# Side-chain replacements in a nanobody against a HigA2-like protein

The starting design is a nanobody modelled against a HigA2-like helix-turn-helix domain-containing protein. Its CDR2 runs alongside a target strand, while side chains from all three CDRs meet a target helix.

Target sequence, possibly one domain of the protein: MSDEIYGSVWDALADTEQEAANLKARSALLFEIRKAVQGWGLSQEGAAKRLGLTRPRTNDLLRGKLAKFSLDALVNIAAAARLEIEIRVKDAA

Starting nanobody: QVQLQESGGGLVQPGGSLRLSCAASGDISNIIVAGWYRQSPGKQRELVATIINDSLVLHVYSVKGRFTISRENAKNAWYLQMNSLKPEDTGVYYCHAKRFGGPESWGQGTQVTVSS

Folding the sequences together gives this model.
């Protein structure tokens, strides 16, 4: 096996791991935001007004359309929902 | 199925402190949300604080600077240190978890009462 084939496998694993980390973070953050917004007991229009979003954007959020939301967007929406975010960075053990 | 067990609740005077503990067992692989919710009398259950993917902490504004969440992956446990407690913090506190690709799980709740 050449070093190029082996290196390609490692590159693919790294890309998959990075994509998986991003997906997990966005999925969990979207999940918690949806729960908070649903807990308000507001109409879709009322939730949209409180979040400062359009109704279609709010519908995407409440339906959990993860592909429509970047991590940056979810951080901004969390702030609009009065959720504080703290980032903890740890060295690999 | 993830099983969750809370401990550490109780009665405390305003300004006091409590530390809640959550022990997780069962199918505990890939827990990406590990946190705490509370339900005050007459209100819906609300998020207090949660750790997402071991790197993001979300908490409601009302507990900022007073509550600290931490997680010990080696012990499959997470904790809520509650300082400067106020009467409005009174409620049932629920341990909460979600596995990536799996259902969320809840503990049975532990009562926290802040009263003089």

Numbering is sequential along each chain and follows no antibody scheme. All structures, and all gains or losses in binding, are computed rather than measured.

Binder Ser55, Val57 and His59 pair through backbone hydrogen bonds with target Arg88, Glu86 and Glu84. Between them, binder Leu56 rests on target Ile87, and binder Leu58 on target Leu29, Glu32 and Ile85. Each variant is made from, and compared with, the best design so far, called the reference.

## Serine 55 to aspartate, leucine 56 to glycine, leucine 58 to phenylalanine

The variant with Asp55, Gly56 and Phe58 is predicted to be a far weaker binder than the reference. It has no reliable pose. Glycine removes the side chain that met target Ile87 and may loosen the strand pairing, but its effect is not isolated.

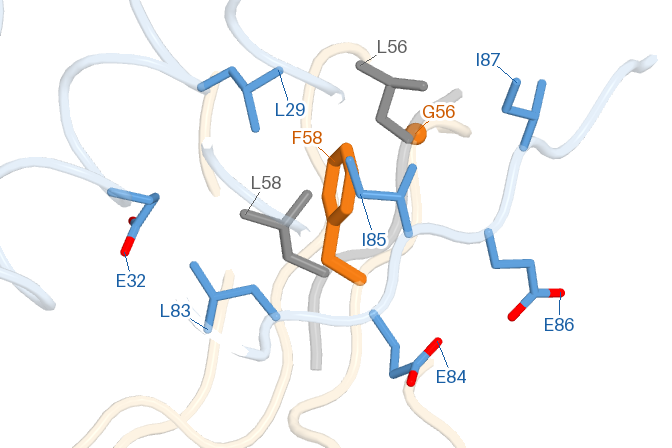
Leucine 58 to phenylalanine and leucine 56 to glycine, overlaid on the reference pose, with old side chains gray, new ones orange and target residues, including Leu29, Ile85 and Ile87, blue. Throughout, dashed lines are the polar contacts of just the one model drawn; the description keeps to bonds found in a majority of the models.

## Isoleucine 52 to phenylalanine, serine 55 to arginine, leucine 56 to glycine

With Phe52, Arg55 and Gly56, the binder is expected to hold the target far less firmly. Its placement is uncertain. Besides the loss of binder Leu56, a ring may fit poorly where binder Ile52 met target Ala28 and Leu29.

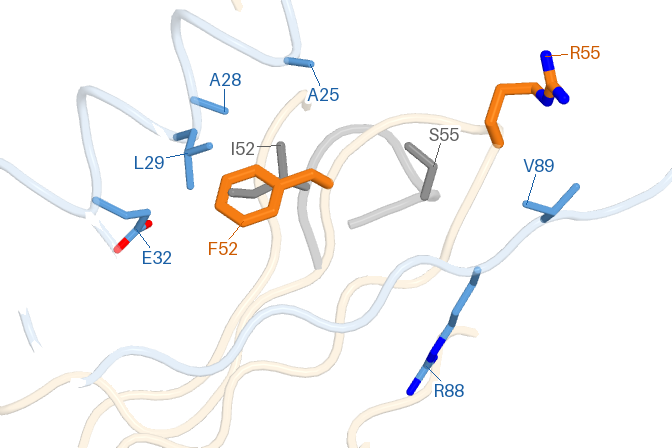
Isoleucine 52 to phenylalanine and serine 55 to arginine, overlaid on the reference pose near target Ala28, Leu29 and Arg88.

## Threonine 50 to tyrosine, valine 57 to isoleucine, phenylalanine 100 to isoleucine

The combination of Tyr50, Ile57 and Ile100 is computed to be strongly unfavorable. No dependable pose emerges. Tyrosine may crowd target Glu32, and isoleucine may cover target Leu23 and Lys24 less well than the ring of binder Phe100.

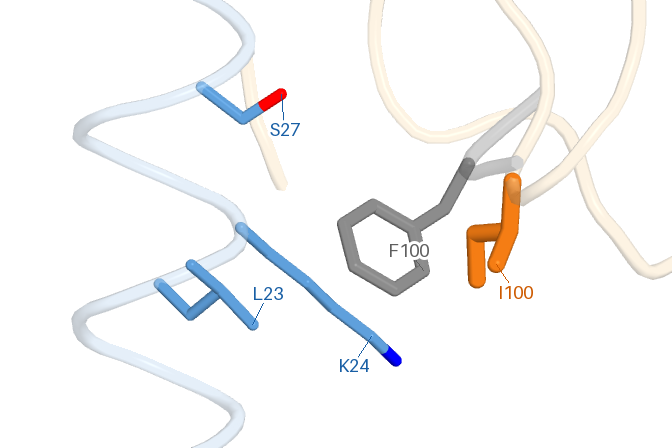
Phenylalanine 100 to isoleucine, overlaid on the reference pose near target Leu23, Lys24 and Ser27.

## Isoleucine 32 to glutamate, leucine 58 to methionine

The Glu32 and Met58 variant is predicted to bind about as strongly as the reference, which is retained. The pose differs, however. Binder position 32 moves from target Lys24 and Ala28 to Ser27 and Phe31, hydrogen bonding to the serine, and binder Met58 lies on target Ala12 and Leu13. The result therefore says little about either replacement in the original pose.

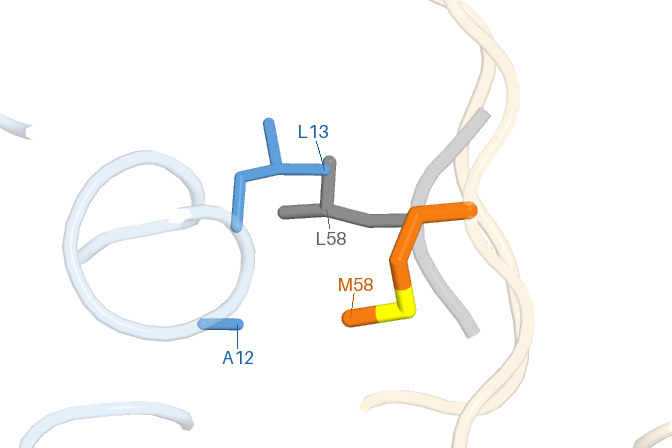
Leucine 58 to methionine near target Ala12 and Leu13, with the reference overlaid on the new pose.

## Isoleucine 51 to threonine, lysine 98 to tyrosine

With Thr51 and Tyr98, modelled binding drops sharply. The variant cannot be placed with confidence. Binder Ile51 only grazed target Arg88 and may matter more to the nanobody's fold, while binder Lys98 lay against target Phe31. Either replacement could be responsible.

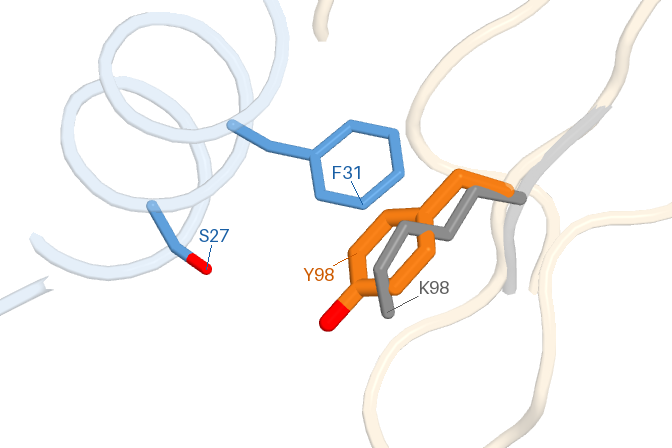
Lysine 98 to tyrosine, overlaid on the reference pose near target Ser27 and Phe31.

## Threonine 50 to isoleucine, leucine 56 to isoleucine, leucine 58 to methionine

The variant with Ile50, Ile56 and Met58 is a far stronger predicted binder and becomes the reference. Binder positions 50 and 56 keep their target partners, Glu32 and Ile87. Methionine retains the leucine's contacts and adds target Ile33 and Leu83, suggesting that its longer, flexible chain better fills the space between helix and strand.

Binder Tyr61 also gains a backbone hydrogen bond with target Arg82, while binder Asn30 loses its bond to target Lys24. No single replacement can take the credit.

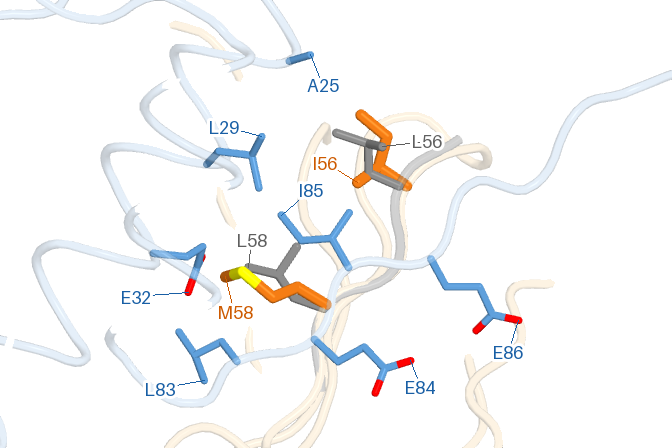
Leucine 58 to methionine and leucine 56 to isoleucine near target Leu29, Glu32, Leu83 and Ile85.

## Valine 33 to proline, serine 55 to phenylalanine, arginine 99 to lysine

With Pro33, Phe55 and Lys99, the binder is expected to hold the target more firmly, and all three are carried forward. Their own contacts are unchanged and do not explain the gain: Pro33 meets target Ala28 and Glu32, Phe55 pairs with the backbone of target Arg88, and Lys99 has no lasting partner. Elsewhere, binder Leu47, Ile52 and Asp54 newly reach target Leu83, Ala25 and Lys90, while some packing on target Lys35 and Gly39 is lost.

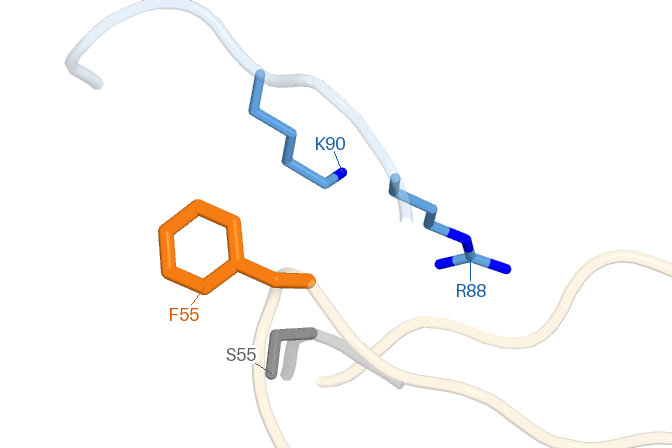
Serine 55 to phenylalanine near target Arg88 and Lys90.

## Isoleucine 32 to proline, isoleucine 52 to valine, aspartate 54 to glutamate

Together, Pro32, Val52 and Glu54 are computed to be highly unfavorable. The pose is unresolved. Valine may be too short to cover target Ala25, Ala28 and Leu29, and a second consecutive proline may distort CDR1 beside target Lys24.

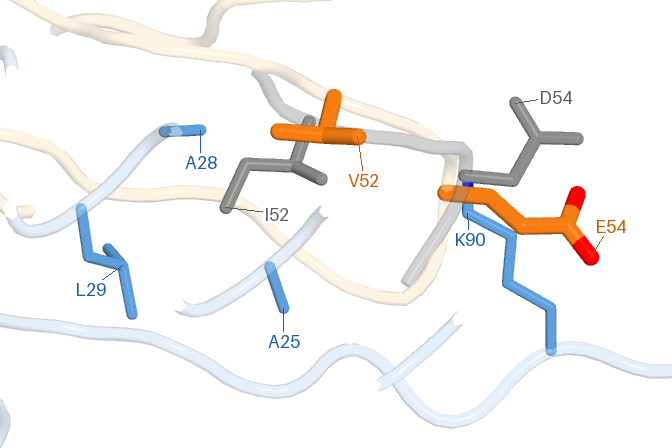
Isoleucine 52 to valine and aspartate 54 to glutamate, overlaid on the reference pose near target Ala25, Ala28, Leu29 and Lys90.

## Phenylalanine 55 to glycine, valine 57 to alanine

The Gly55 and Ala57 variant is predicted to bind far less strongly than the reference. It lacks a trustworthy pose. The bonds to target Arg88 and Glu86 used backbone atoms, but glycine and alanine favor a strand less than the residues they replace, which may undermine the pairing.

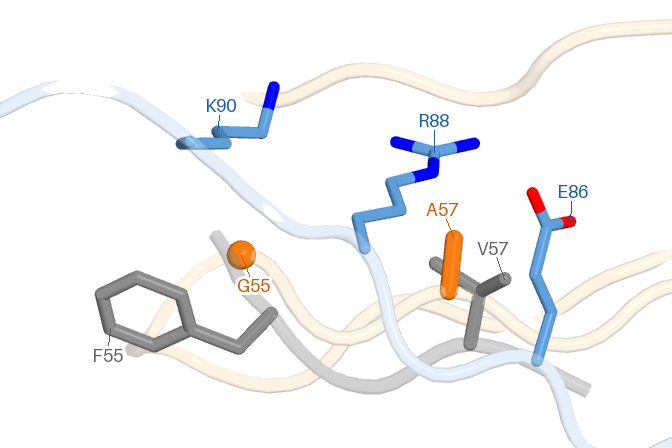
Valine 57 to alanine and phenylalanine 55 to glycine, overlaid on the reference pose near target Glu86, Arg88 and Lys90.

## Aspartate 54 to asparagine, histidine 96 to alanine, phenylalanine 100 to tyrosine

With Asn54, Ala96 and Tyr100, modelled binding falls steeply. No clear placement results. Alanine cannot reproduce the histidine's hydrogen bond to target Glu32, asparagine removes a negative charge beside target Lys90, and tyrosine adds a hydroxyl to the ring that met target Leu23. Any of these may contribute.

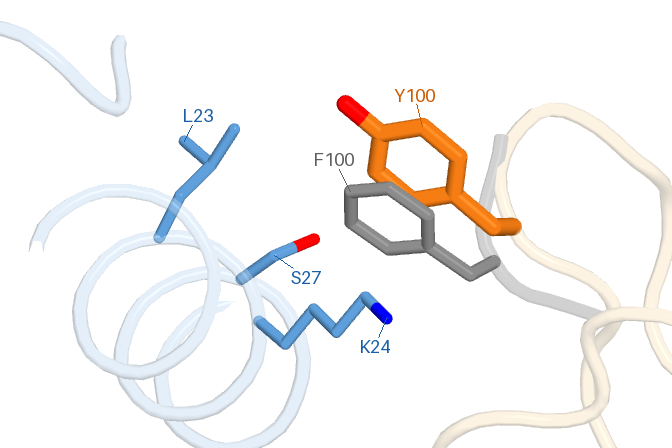
Phenylalanine 100 to tyrosine, overlaid on the reference pose near target Leu23, Lys24 and Ser27.

## Isoleucine 32 to glutamate, asparagine 53 to leucine

The variant with Glu32 and Leu53 is a stronger predicted binder and becomes the reference. Binder Leu53 reaches target Ala21, whereas asparagine had no consistent partner. Binder position 32 gives up target Lys24 and only brushes Ala28, while binder Asn30 regains its hydrogen bond to that lysine. Added nonpolar contact is a plausible cause, though the two replacements are not separated.

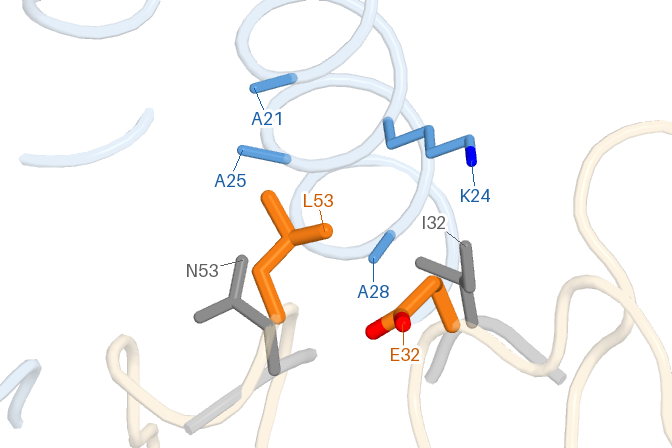
Isoleucine 32 to glutamate and asparagine 53 to leucine near target Ala21, Lys24 and Ala28.

## Methionine 58 to isoleucine, lysine 98 to tyrosine

With Ile58 and Tyr98, the binder is expected to hold the target much less firmly. The shorter, branched isoleucine loses target Glu32 and Ile33, and binder Tyr61 loses its backbone bond with target Arg82, suggesting a poorer fit. Binder Tyr98 still meets target Phe31, but it also appeared in an earlier unfavorable variant and may share responsibility.

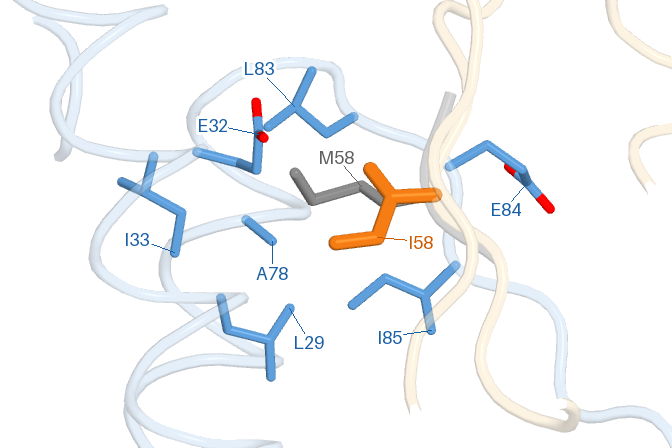
Methionine 58 to isoleucine near target Leu29, Glu32, Ile33, Leu83 and Ile85.

## Asparagine 30 to serine, phenylalanine 55 to methionine, isoleucine 56 to leucine

The set of Ser30, Met55 and Leu56 is computed to be unfavorable. Serine loses the hydrogen bond to target Lys24, perhaps for lack of reach. The other two keep their contacts with target Arg88 and Ile87, although their altered shapes may also count.

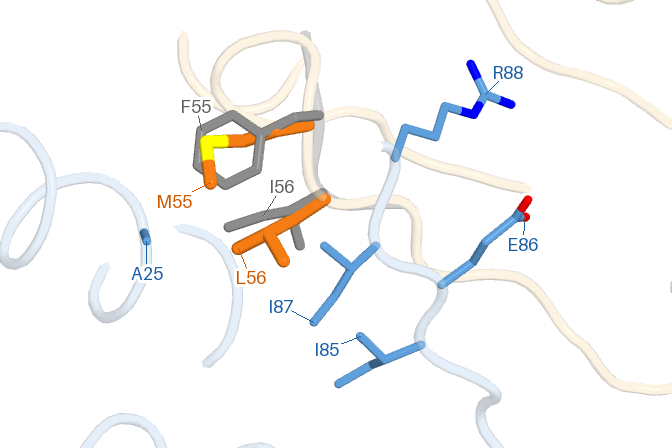
Isoleucine 56 to leucine and phenylalanine 55 to methionine near target Ile85, Ile87 and Arg88.

## Leucine 53 to alanine, phenylalanine 100 to leucine

The Ala53 and Leu100 variant is predicted to bind less strongly than the reference. Alanine no longer reaches target Ala21, and leucine leaves target Leu23 and Lys24, merely skimming Ser27. Binder Asn30 also loses its hydrogen bond. New contacts elsewhere on the helix apparently do not compensate for the smaller side chains.

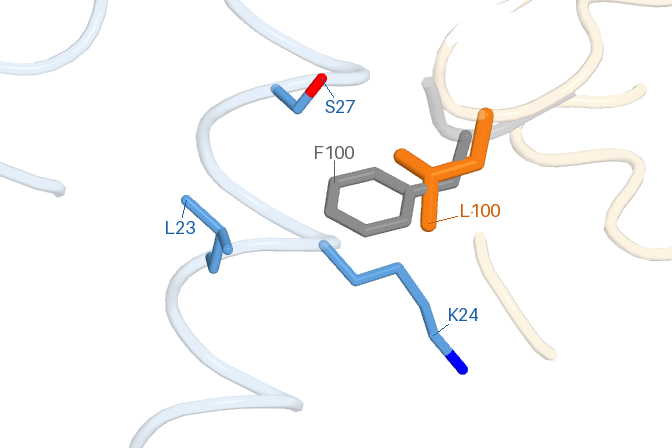
Phenylalanine 100 to leucine near target Leu23, Lys24 and Ser27.

## Isoleucine 56 to methionine, methionine 58 to tyrosine

With Met56 and Tyr58, modelled binding drops greatly. The nanobody adopts another pose, with Met56 on target Trp10 and Leu13, and Tyr58 on target Val9. A rigid ring may not fit the space that methionine occupied, consistent with the earlier Phe58 variant, though neither ring is tested alone.

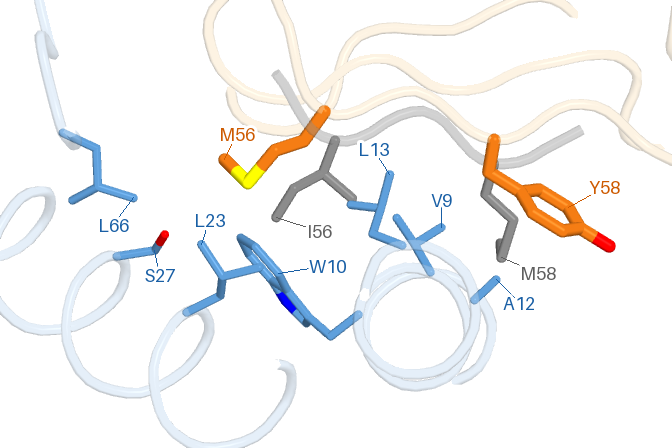
Methionine 58 to tyrosine and isoleucine 56 to methionine near target Val9, Trp10 and Leu13, with the reference overlaid on the new pose.

## Glutamate 32 to serine, histidine 59 to tryptophan

The variant with Ser32 and Trp59 is a far weaker predicted binder. Binder position 32 stays peripheral, and tryptophan keeps the backbone bond with target Glu84 but loses contact with Glu86. Binder Asn30 and Val60 also part from target Lys24 and Leu83, so the bulky indole may disturb how the nanobody sits.

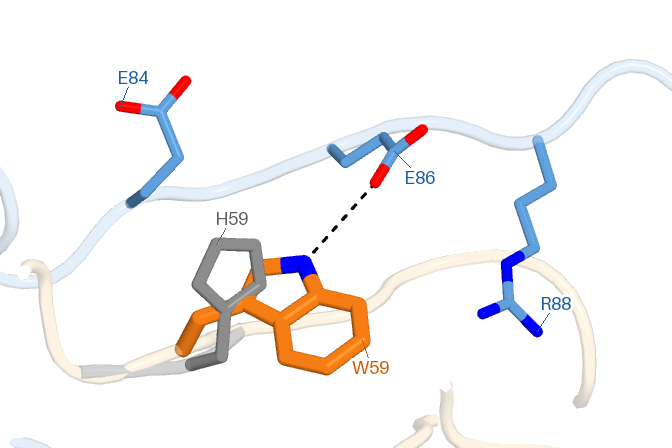
Histidine 59 to tryptophan near target Glu84, Glu86 and Arg88.

## Isoleucine 52 to tyrosine, histidine 59 to arginine

With Tyr52 and Arg59, the binder is expected to hold the target far less firmly. Arginine forms salt bridges with target Glu84 and Glu86, but binder Lys64 loses its own bridge to Glu84. Tyrosine bonds to the backbone of target Ala25 but leaves Leu29, while binder Ile56 and Asn30 lose target Ile87 and Lys24. The new polar contacts seem not to repay these losses.

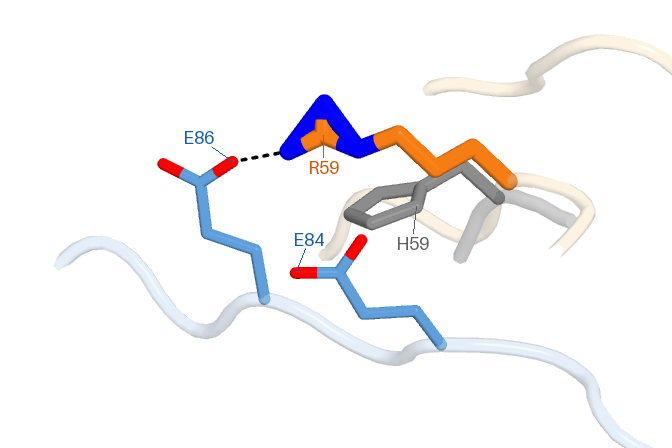
Histidine 59 to arginine near target Glu84 and Glu86.

## The final design and what the predictions favor

The best design is the variant that introduces Glu32 and Leu53, inheriting Pro33, Ile50, Phe55, Ile56, Met58 and Lys99. It is predicted to bind far better than the starting design, and its interface is modelled with confidence.

Final nanobody: QVQLQESGGGLVQPGGSLRLSCAASGDISNIEPAGWYRQSPGKQRELVAIIILDFIVMHVYSVKGRFTISRENAKNAWYLQMNSLKPEDTGVYYCHAKKFGGPESWGQGTQVTVSS

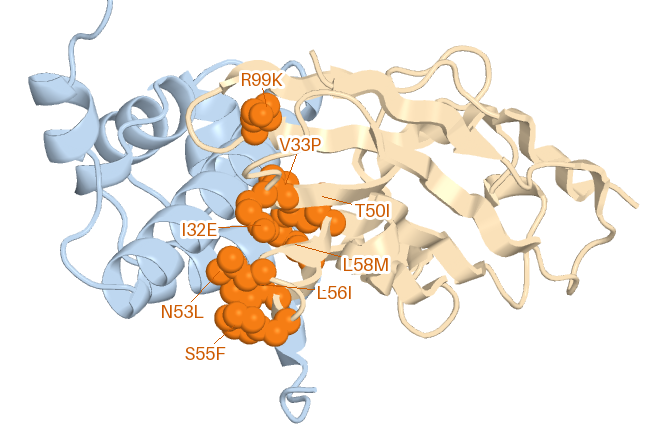
The final complex, with the target pale blue, the binder pale orange and side chains that differ from the start as orange spheres.

The predictions favor a binder that pairs with the target strand and covers the neighboring helix with nonpolar side chains. Because the replacements come in groups, the preferences at single positions are inferences.

Along the strand, binder positions 55, 57, 59 and 61 supply backbone hydrogen bonds, with Phe55, Ile56 and Val57 suited to an extended chain. Flexible Met58 fits among target Leu29, Ile33, Leu83 and Ile85. Against the helix, the favored binder residues are aliphatic Ile50, Ile52 and Leu53, compact Pro33 and aromatic Phe100. Polar links join binder Asn30 to target Lys24, binder Tyr37 and His96 to target Glu32, binder Lys64 to target Glu84, and binder Glu104 to target Lys35.

In the binder, the predictions argue against glycine or alanine in the stretch from 55 to 57, aromatic rings at 50, 52, 58 or 98, larger residues at 59, and smaller ones at 52, 53, 96 or 100. They also disfavor new polar contacts that come at the expense of existing nonpolar packing.